# Design review: an antibody Fv against a ParE-like toxin

The target is a bacterial ParE-like toxin domain-containing protein.

Target sequence: MKLVFTEKFKKDYKKLSPAIQRQTDKKLKFFAEKPFHTSFRIKKMQSKVGIYEASINMQYRFLFQIDGSTCILLRIGKHNILEK

Starting Fv, numbered sequentially along each chain: VH: EVQLQESGPSLVKPSQTLSLTCSVTGDSVATGLWSWIRKFPGNKLEYMGYISQSGSTYYHPSLKSRISITRDTSKNQHYLQLSSVTTEDTATYYCANFIASYWGEGTLVTVSA VL: DIVLTQSPATLSVTPGDSVSLSCRASQSIGQALHWYQQKSHESPRLLIKYVSDLQSGIPSRFSGSGSGTDFTLSINSVETEDFGMYFCQQTYKEPLTFGGGTKLEIK

Backbone model:
Amino acid sequence: MKLVFTEKFKKDYKKLSPAIQRQTDKKLKFFAEKPFHTSFRIKKMQSKVGIYEASINMQYRFLFQIDGSTCILLRIGKHNILEK
Amino acid sequence: EVQLQESGPSLVKPSQTLSLTCSVTGDSVATGLWSWIRKFPGNKLEYMGYISQSGSTYYHPSLKSRISITRDTSKNQHYLQLSSVTTEDTATYYCANFIASYWGEGTLVTVSA
Amino acid sequence: DIVLTQSPATLSVTPGDSVSLSCRASQSIGQALHWYQQKSHESPRLLIKYVSDLQSGIPSRFSGSGSGTDFTLSINSVETEDFGMYFCQQTYKEPLTFGGGTKLEIK
Repeated sequence: MKLVFTEKFKKDYKKLSPAIQRQTDKKLKFFAEKPFHTSFRIKKMQSKVGIYEASINMQYRFLFQIDGSTCILLRIGKHNILEK
Repeated sequence: EVQLQESGPSLVKPSQTLSLTCSVTGDSVATGLWSWIRKFPGNKLEYMGYISQSGSTYYHPSLKSRISITRDTSKNQHYLQLSSVTTEDTATYYCANFIASYWGEGTLVTVSA
Repeated sequence: DIVLTQSPATLSVTPGDSVSLSCRASQSIGQALHWYQQKSHESPRLLIKYVSDLQSGIPSRFSGSGSGTDFTLSINSVETEDFGMYFCQQTYKEPLTFGGGTKLEIK
């Protein structure tokens, strides 16, 4: 899976603790290789067509779109914040 | 525009190795996920496997001992090899991307003595 | 392995009819269900991803619904170019699997 990082995702990422950043880096590398793995718990977002949520860990999630062969990373943060 | 085209032999004898090439234009095989899917007589589709951006592979468990998916990033091609074929491997073979939003034209391969 | 059962196997209709095609999973797959169309002498084409997300360039007469184990592809007012095979696919768990297909044919 080809990953494209938006400016908003990069800003969100910079706000994460170093420990969460390391977990994010590891999870995104794994996502690029095996996006169908059940640990990502992929869900559709209710408010927008074509936007999906996947897990970093129990608390942190990221939002993405799929455009052809590209995964566009939109946001990252705590689960409750991304639901808005 | 992304385009995929399969090439290879249309007839293979039992016990031989089936070898197919997918040529990709409009995108790079060095990035993304690139798959092989086949359609049997009777319209049954099987997802055979893929090669990832790092060069790691996923294979359908029933094919694991016989399948190899490789690539040549300088030629922008990826390849399917299926060894020890039987008549049950007669199918139309397609190359595709992740969630198959792009498909090749397909190539019918017949396995016959 | 997750089995996807499509019904009916064949559906005969007149252009202008509205139809629903069923895909049923052997276990819950959440929303990881996709729909493809294959016309005669053509490669498959992605219609809908994740149950209801219409692929770009696909006419709005196509729609999808369902969750868990029961999924439906609906075609509102079938057109002559819509005849062909329709397949569902799950991407919830490896191995990735397709349904057996539904043939949509002219009555």

All structures and binding effects described here are computed predictions, and none has been measured.

## 1. Light Y92L

Light Y92 in CDR-L3 rests against target T38, and this variant replaces it with leucine. The mutation is expected to reduce affinity, so the starting design remains the incumbent. No reliable binding pose emerges, which leaves the leucine's contacts unknown. A shorter, branched side chain may cover T38 less well than the flat ring.

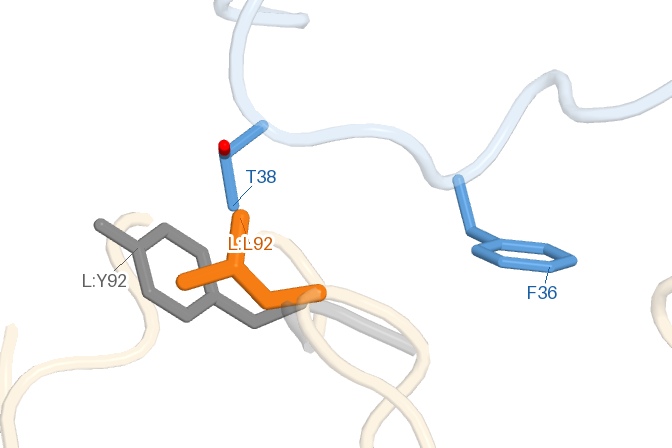
Light Y92L near target F36 and T38, with the old side chain gray, the new one orange and target residues blue. Throughout, dashed lines are the polar contacts of just the one model drawn; some don't hold up in repeat predictions, and the text doesn't count them.

## 2. Heavy L33R

Arginine replaces heavy L33, a CDR-H1 residue that lies against target P35. The variant is predicted to bind far worse and is dropped. Its placement on the target is uncertain, but a long, charged side chain is plausibly hard to accommodate beside the nonpolar proline ring.

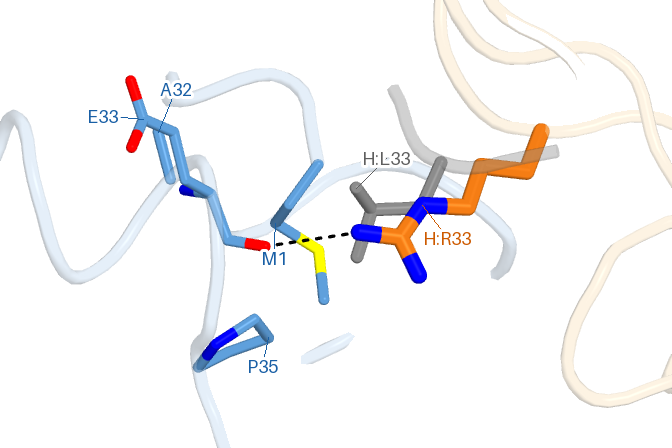
Heavy L33R with target M1, A32, E33 and P35.

## 3. Light Y50Q

Light Y50 in CDR-L2 contacts target I42, K44 and Y52, and its backbone hydrogen-bonds to K44. Here it becomes glutamine. The predicted effect is strongly negative, and tyrosine stays. The new contacts cannot be assigned. Because glutamine offers the same backbone groups, the likelier loss is the broad ring surface that spans these target side chains.

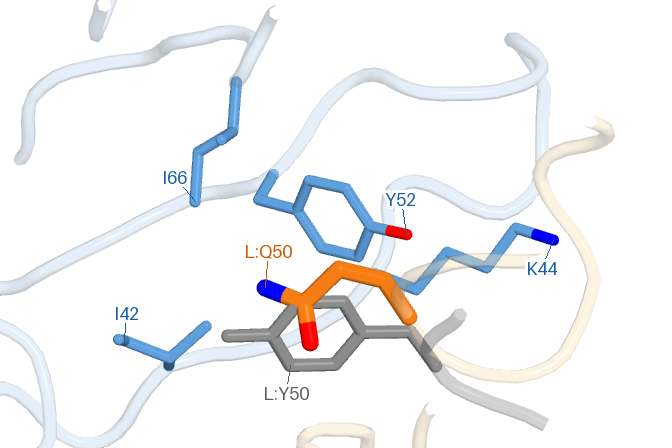
Light Y50Q among target I42, K44, Y52 and I66.

## 4. Light Y50H

The same tyrosine, seated against target I42, K44 and Y52, now becomes histidine. This mutation is expected to reduce affinity sharply, and the incumbent stands. Again there is no dependable pose. Aromatic character alone appears insufficient, perhaps because the smaller, more polar imidazole cannot fill the space that tyrosine occupies.

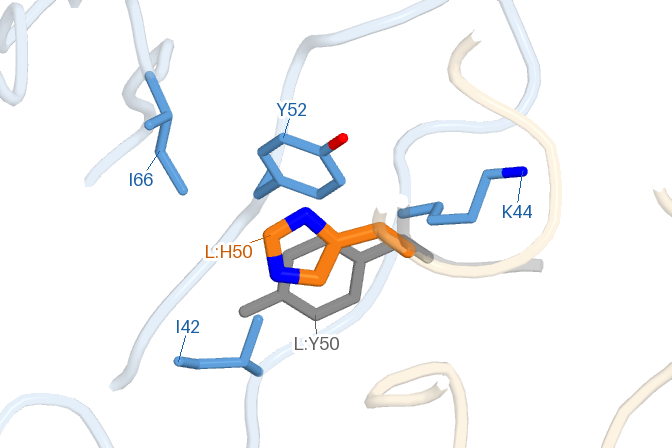
Light Y50H laid onto the incumbent's pose, with target I42, K44, Y52 and I66.

## 5. Heavy L33V

Valine takes the place of heavy L33, the leucine against target P35. The variant is predicted to bind much worse, so leucine is retained. The modelled complex is too uncertain to show what valine touches. Being nonpolar is evidently not enough, and branching close to the backbone may fit this part of the loop poorly.

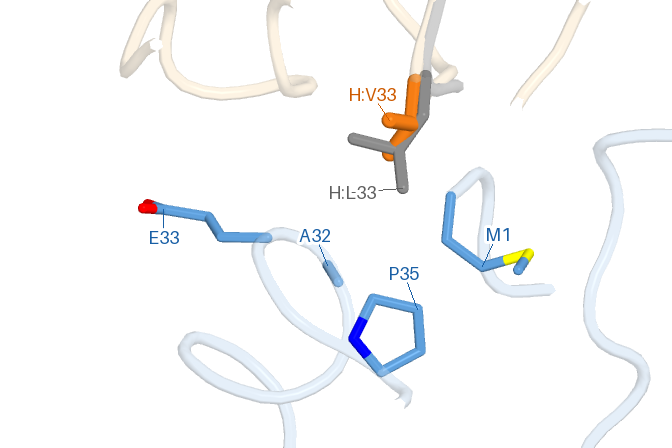
Heavy L33V beside target M1, A32, E33 and P35.

## 6. Heavy S54E/light D53L

Heavy S54 in CDR-H2, which hydrogen-bonds to target E33 through both backbone and side chain, becomes glutamate. Light D53 in CDR-L2, which forms a salt bridge with target K44 and a hydrogen bond with target Y52, becomes leucine. The predicted effect of the pair is strongly negative, and neither is kept.

Without a trustworthy pose, only chemistry suggests why. Glutamate would put a negative charge beside E33, while leucine can make neither of the aspartate's polar interactions. Either mutation, or both, could be responsible.

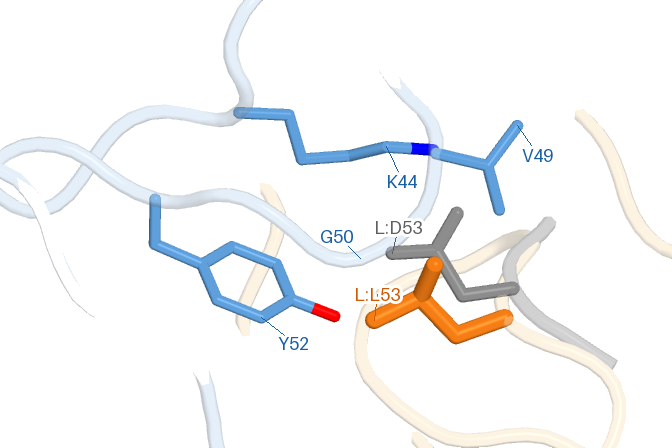
Light D53L laid onto the incumbent's pose, with target K44, V49, G50 and Y52.

## 7. Heavy A100S/light K49R

Heavy A100 in CDR-H3, which has no consistent target contact, becomes serine. Light K49, a framework residue that only grazes target Y52 and I66, becomes arginine. Together they are expected to enhance affinity, and this variant becomes the incumbent.

Heavy S100 still makes no lasting contact, but light R49 settles against target I66. Nearby, light Q31 shifts its packing from target K44 to K43, and light D53 gains packing with target Y52. Target K44 loses its salt bridge to light D53 and its hydrogen bond to light S52. Arginine's longer reach and flat guanidinium group may explain the gain, although an effect of serine on the loop cannot be separated from it.

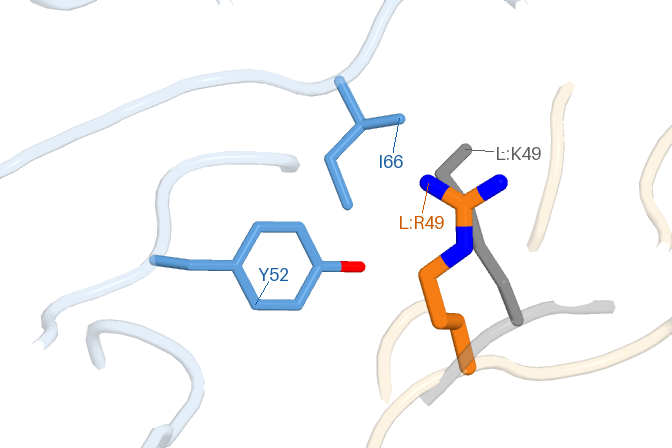
Light K49R with target Y52 and I66.

## 8. Heavy G32I/light D53N

Isoleucine replaces heavy G32, which sits in CDR-H1 at the fringe of target M1, K2 and S69. Asparagine replaces light D53, which now lies against target K44 and Y52 and hydrogen-bonds to the latter. The variant is predicted to bind far worse, and both mutations are discarded. Its binding mode is unresolved. Isoleucine might crowd or distort a glycine position, and asparagine removes a negative charge near K44, but their shares of the loss are unknown.

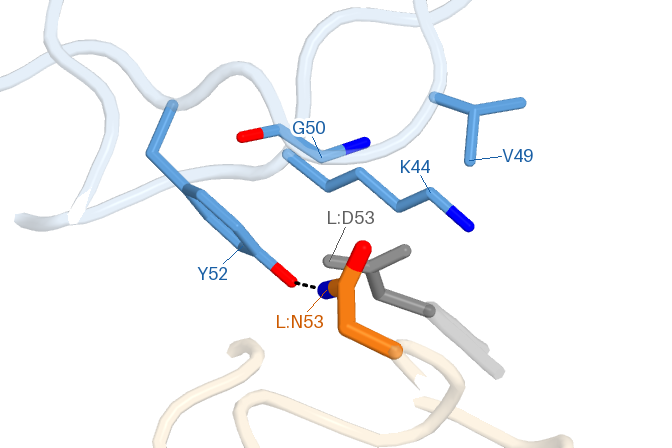
Light D53N near target K44, V49, G50 and Y52.

## 9. Light T91S

Light T91 in CDR-L3 makes only glancing contact with target F36, and serine removes its methyl group. Predicted binding is essentially unchanged, so the incumbent keeps threonine. In the variant, both light S91 and heavy I99 come to rest against F36. The smaller residue may let the ring settle differently, without a net benefit.

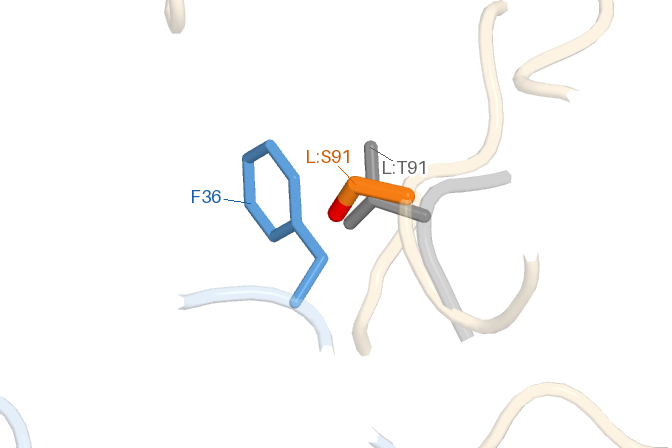
Light T91S beside target F36.

## 10. Heavy Y50K

Heavy Y50 in CDR-H2 leans on target F36 in the incumbent, whereas in the starting design it hydrogen-bonds to the backbone of target E33. Changing it to lysine is expected to reduce affinity greatly, and the change is rejected. The lysine cannot be placed with confidence. A flexible, charged chain is probably a poor substitute for a ring next to phenylalanine.

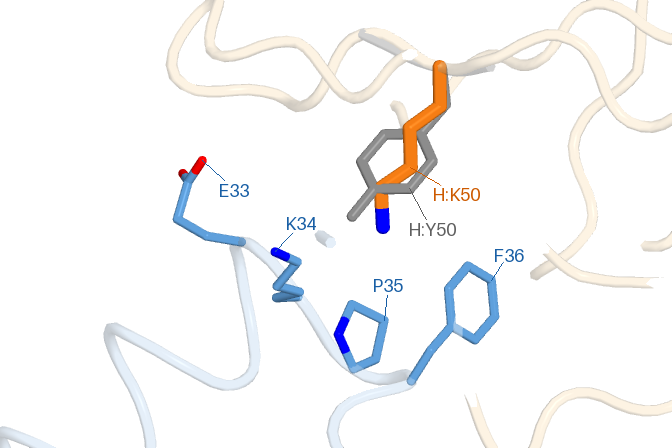
Heavy Y50K laid onto the incumbent's pose, with target E33, K34, P35 and F36.

## 11. Heavy L33P

Heavy L33, now touching target M1 as well as P35, becomes proline. The predicted effect is about neutral, and leucine stays.

Proline keeps the M1 contact but gives up P35, and heavy Y50 loses its packing with target F36. Meanwhile, the backbones of heavy T31 and G32 and the side chain of heavy Q53 gain hydrogen bonds to the M1 backbone. Proline may shape the loop so that these bonds offset the lost packing, a compensation that valine and arginine apparently do not provide.

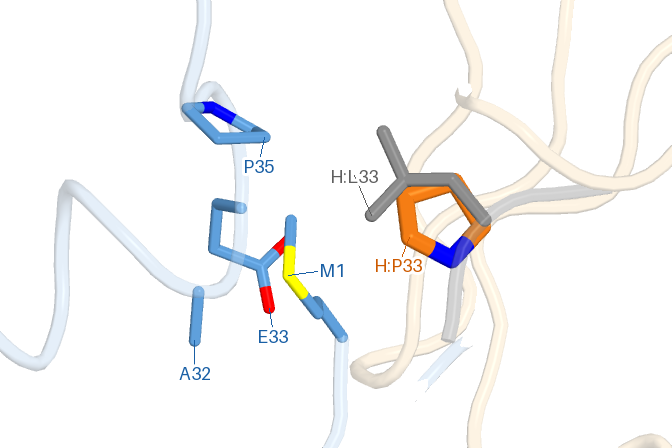
Heavy L33P with target M1, A32, E33 and P35.

## 12. Light Y50G

Glycine removes the whole side chain of light Y50, which contacts target I42 and Y52 in the incumbent. The variant is predicted to bind much worse and is set aside. It yields no credible pose. Glycine may also loosen the loop, but the explanation it shares with glutamine and histidine is the loss of tyrosine's large packing surface.

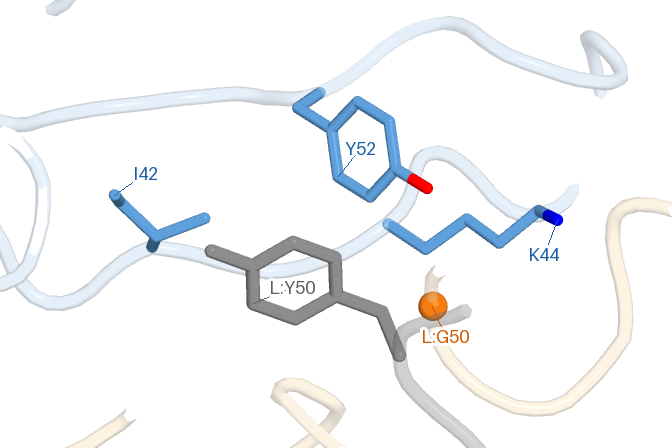
Light Y50G near target I42, K44 and Y52.

## 13. Heavy Q53M

Heavy Q53 in CDR-H2 brushes target M1, K2 and E33, and methionine swaps its amide for a thioether. The predicted effect is strongly negative, so glutamine remains. The variant's pose is uncertain, and the faint original contacts do not explain so large a loss. The amide's ability to hydrogen-bond to the M1 backbone, seen in variant 11, may matter.

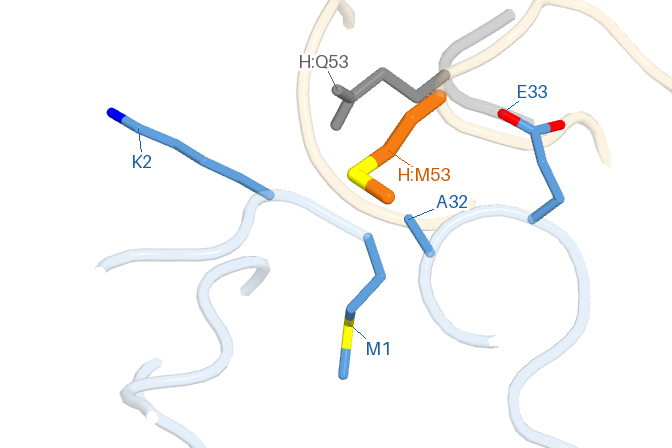
Heavy Q53M laid onto the incumbent's pose, with target M1, K2, A32 and E33.

## 14. Heavy N97R

At the base of CDR-H3, heavy N97 lies just within reach of target G68 and S69. Arginine here is expected to reduce affinity severely and is not adopted. No firm arrangement of the complex is available to inspect. With little direct contact to lose, the likelier problem is added bulk and charge disturbing the loop.

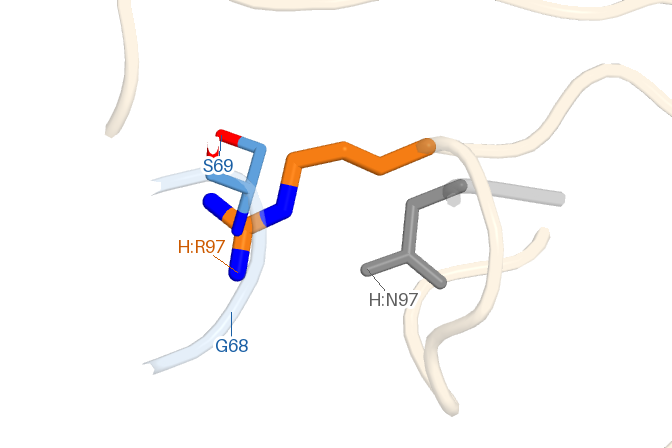
Heavy N97R beside target G68 and S69.

## 15. Light S52N

Light S52 in CDR-L2, marginally in contact with target K44 in the incumbent, becomes asparagine. The variant is predicted to bind about as well, and serine is kept. Light N52 hydrogen-bonds to K44 through both its backbone and its side chain. Such bonds to a flexible lysine may do little more than replace bonds to water.

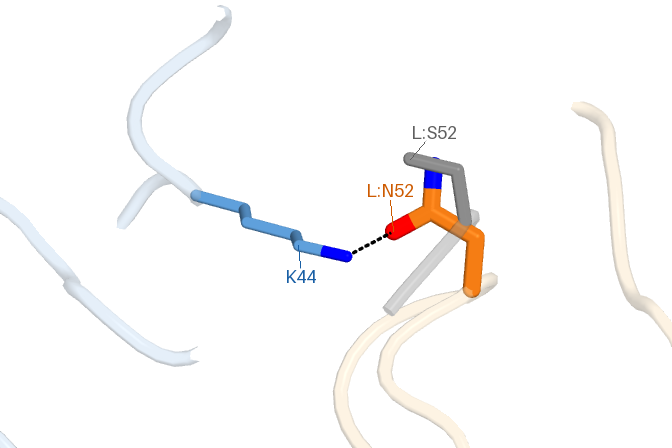
Light S52N with target K44.

## 16. Heavy F98V

Heavy F98 in CDR-H3 spans target M1, P35 and F36, and this variant substitutes the much smaller valine. It is predicted to bind better and becomes the incumbent, with heavy A100S/light K49R carried along.

Heavy V98 retains only the F36 contact, so the contacts alone do not explain the gain. Phenylalanine may be too bulky for a relaxed fit, whereas valine could ease crowding while still presenting a nonpolar surface to F36.

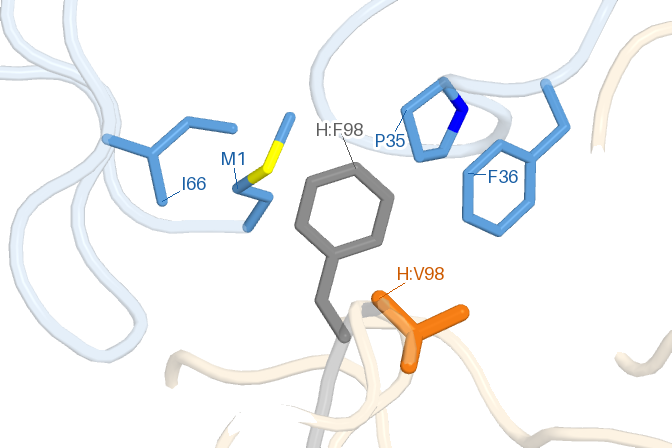
Heavy F98V among target M1, P35, F36 and I66.

## 17. Heavy S101T

Heavy S101 in CDR-H3 hydrogen-bonds to the backbone of target G68. Threonine keeps the hydroxyl and adds a methyl group. The mutation is expected to enhance affinity and joins the incumbent.

Heavy T101 preserves the hydrogen bond and also fits against G68, while light S52 regains its hydrogen bond to target K44. Glycine leaves its backbone accessible, so the methyl probably adds close packing without displacing the hydroxyl.

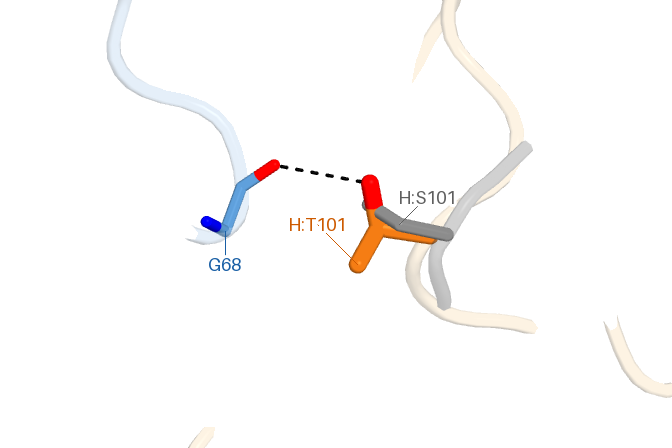
Heavy S101T beside target G68.

## 18. Heavy T101K

Lysine replaces heavy T101, which both touches target G68 and hydrogen-bonds to its backbone. The predicted effect is negative, and threonine stays.

Heavy K101 only skims G68. Also lost are the hydrogen bonds from heavy Q53 to the target M1 backbone and from light S52 to target K44, along with the packing of heavy I99 against target F36. A short hydroxyl side chain seems to suit this position, and lysine may shift how the whole Fv sits.

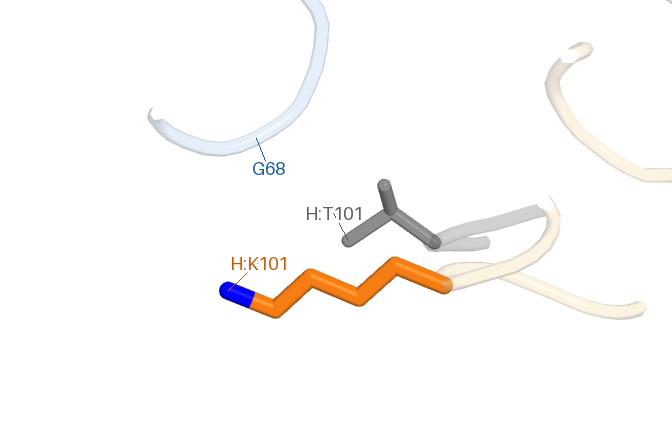
Heavy T101K beside target G68.

## The final design

The best design is variant 17, which carries heavy F98V/A100S/S101T and light K49R. It is predicted to bind far better than the starting Fv, with moderate confidence in the modelled interface.

Final sequence: VH: EVQLQESGPSLVKPSQTLSLTCSVTGDSVATGLWSWIRKFPGNKLEYMGYISQSGSTYYHPSLKSRISITRDTSKNQHYLQLSSVTTEDTATYYCANVISTYWGEGTLVTVSA VL: DIVLTQSPATLSVTPGDSVSLSCRASQSIGQALHWYQQKSHESPRLLIRYVSDLQSGIPSRFSGSGSGTDFTLSINSVETEDFGMYFCQQTYKEPLTFGGGTKLEIK

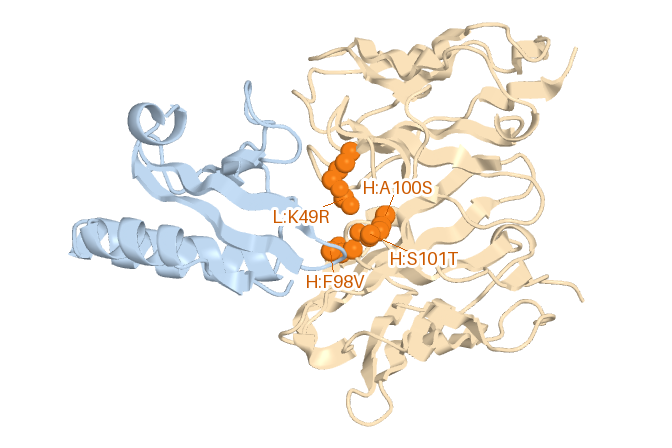
The whole final complex, with the target pale blue, the binder pale orange and the side chains that differ from the start as orange spheres.

## What this target wants from a binder

Around target P35 and F36, the predictions favor well-fitted nonpolar side chains. Heavy L33 covers P35 and reaches target M1 and E33, while heavy V98 and I99 and light T91 and L96 surround F36. Size is specific to position: valine is favored over phenylalanine at heavy 98 but is strongly disfavored at heavy 33, where proline is tolerated.

At target I42, K44 and Y52, the predictions favor the large ring of light Y50 over every replacement tried. Light D53 and S52 give K44 an acidic partner and a hydrogen bond, though D53 is only ever mutated in pairs. Light R49 reaches target Y52 and I66, and its predicted benefit comes jointly with heavy S100.

The polar sites are met mainly by hydroxyls and an amide: heavy S52 and S54 at target E33, heavy Q53 at the M1 backbone, and heavy T101 at the G68 backbone. The modelled hydrogen bond from heavy D27 to target S69 and the salt bridge from light E94 to target K34 remain untested.

The predictions argue against long, positively charged residues at heavy 33, 50, 97 and 101, methionine at heavy 53, leucine at light 92 and smaller residues at light 50. They also caution against treating a faintly contacting position as free to change, or an extra hydrogen bond as a sure gain.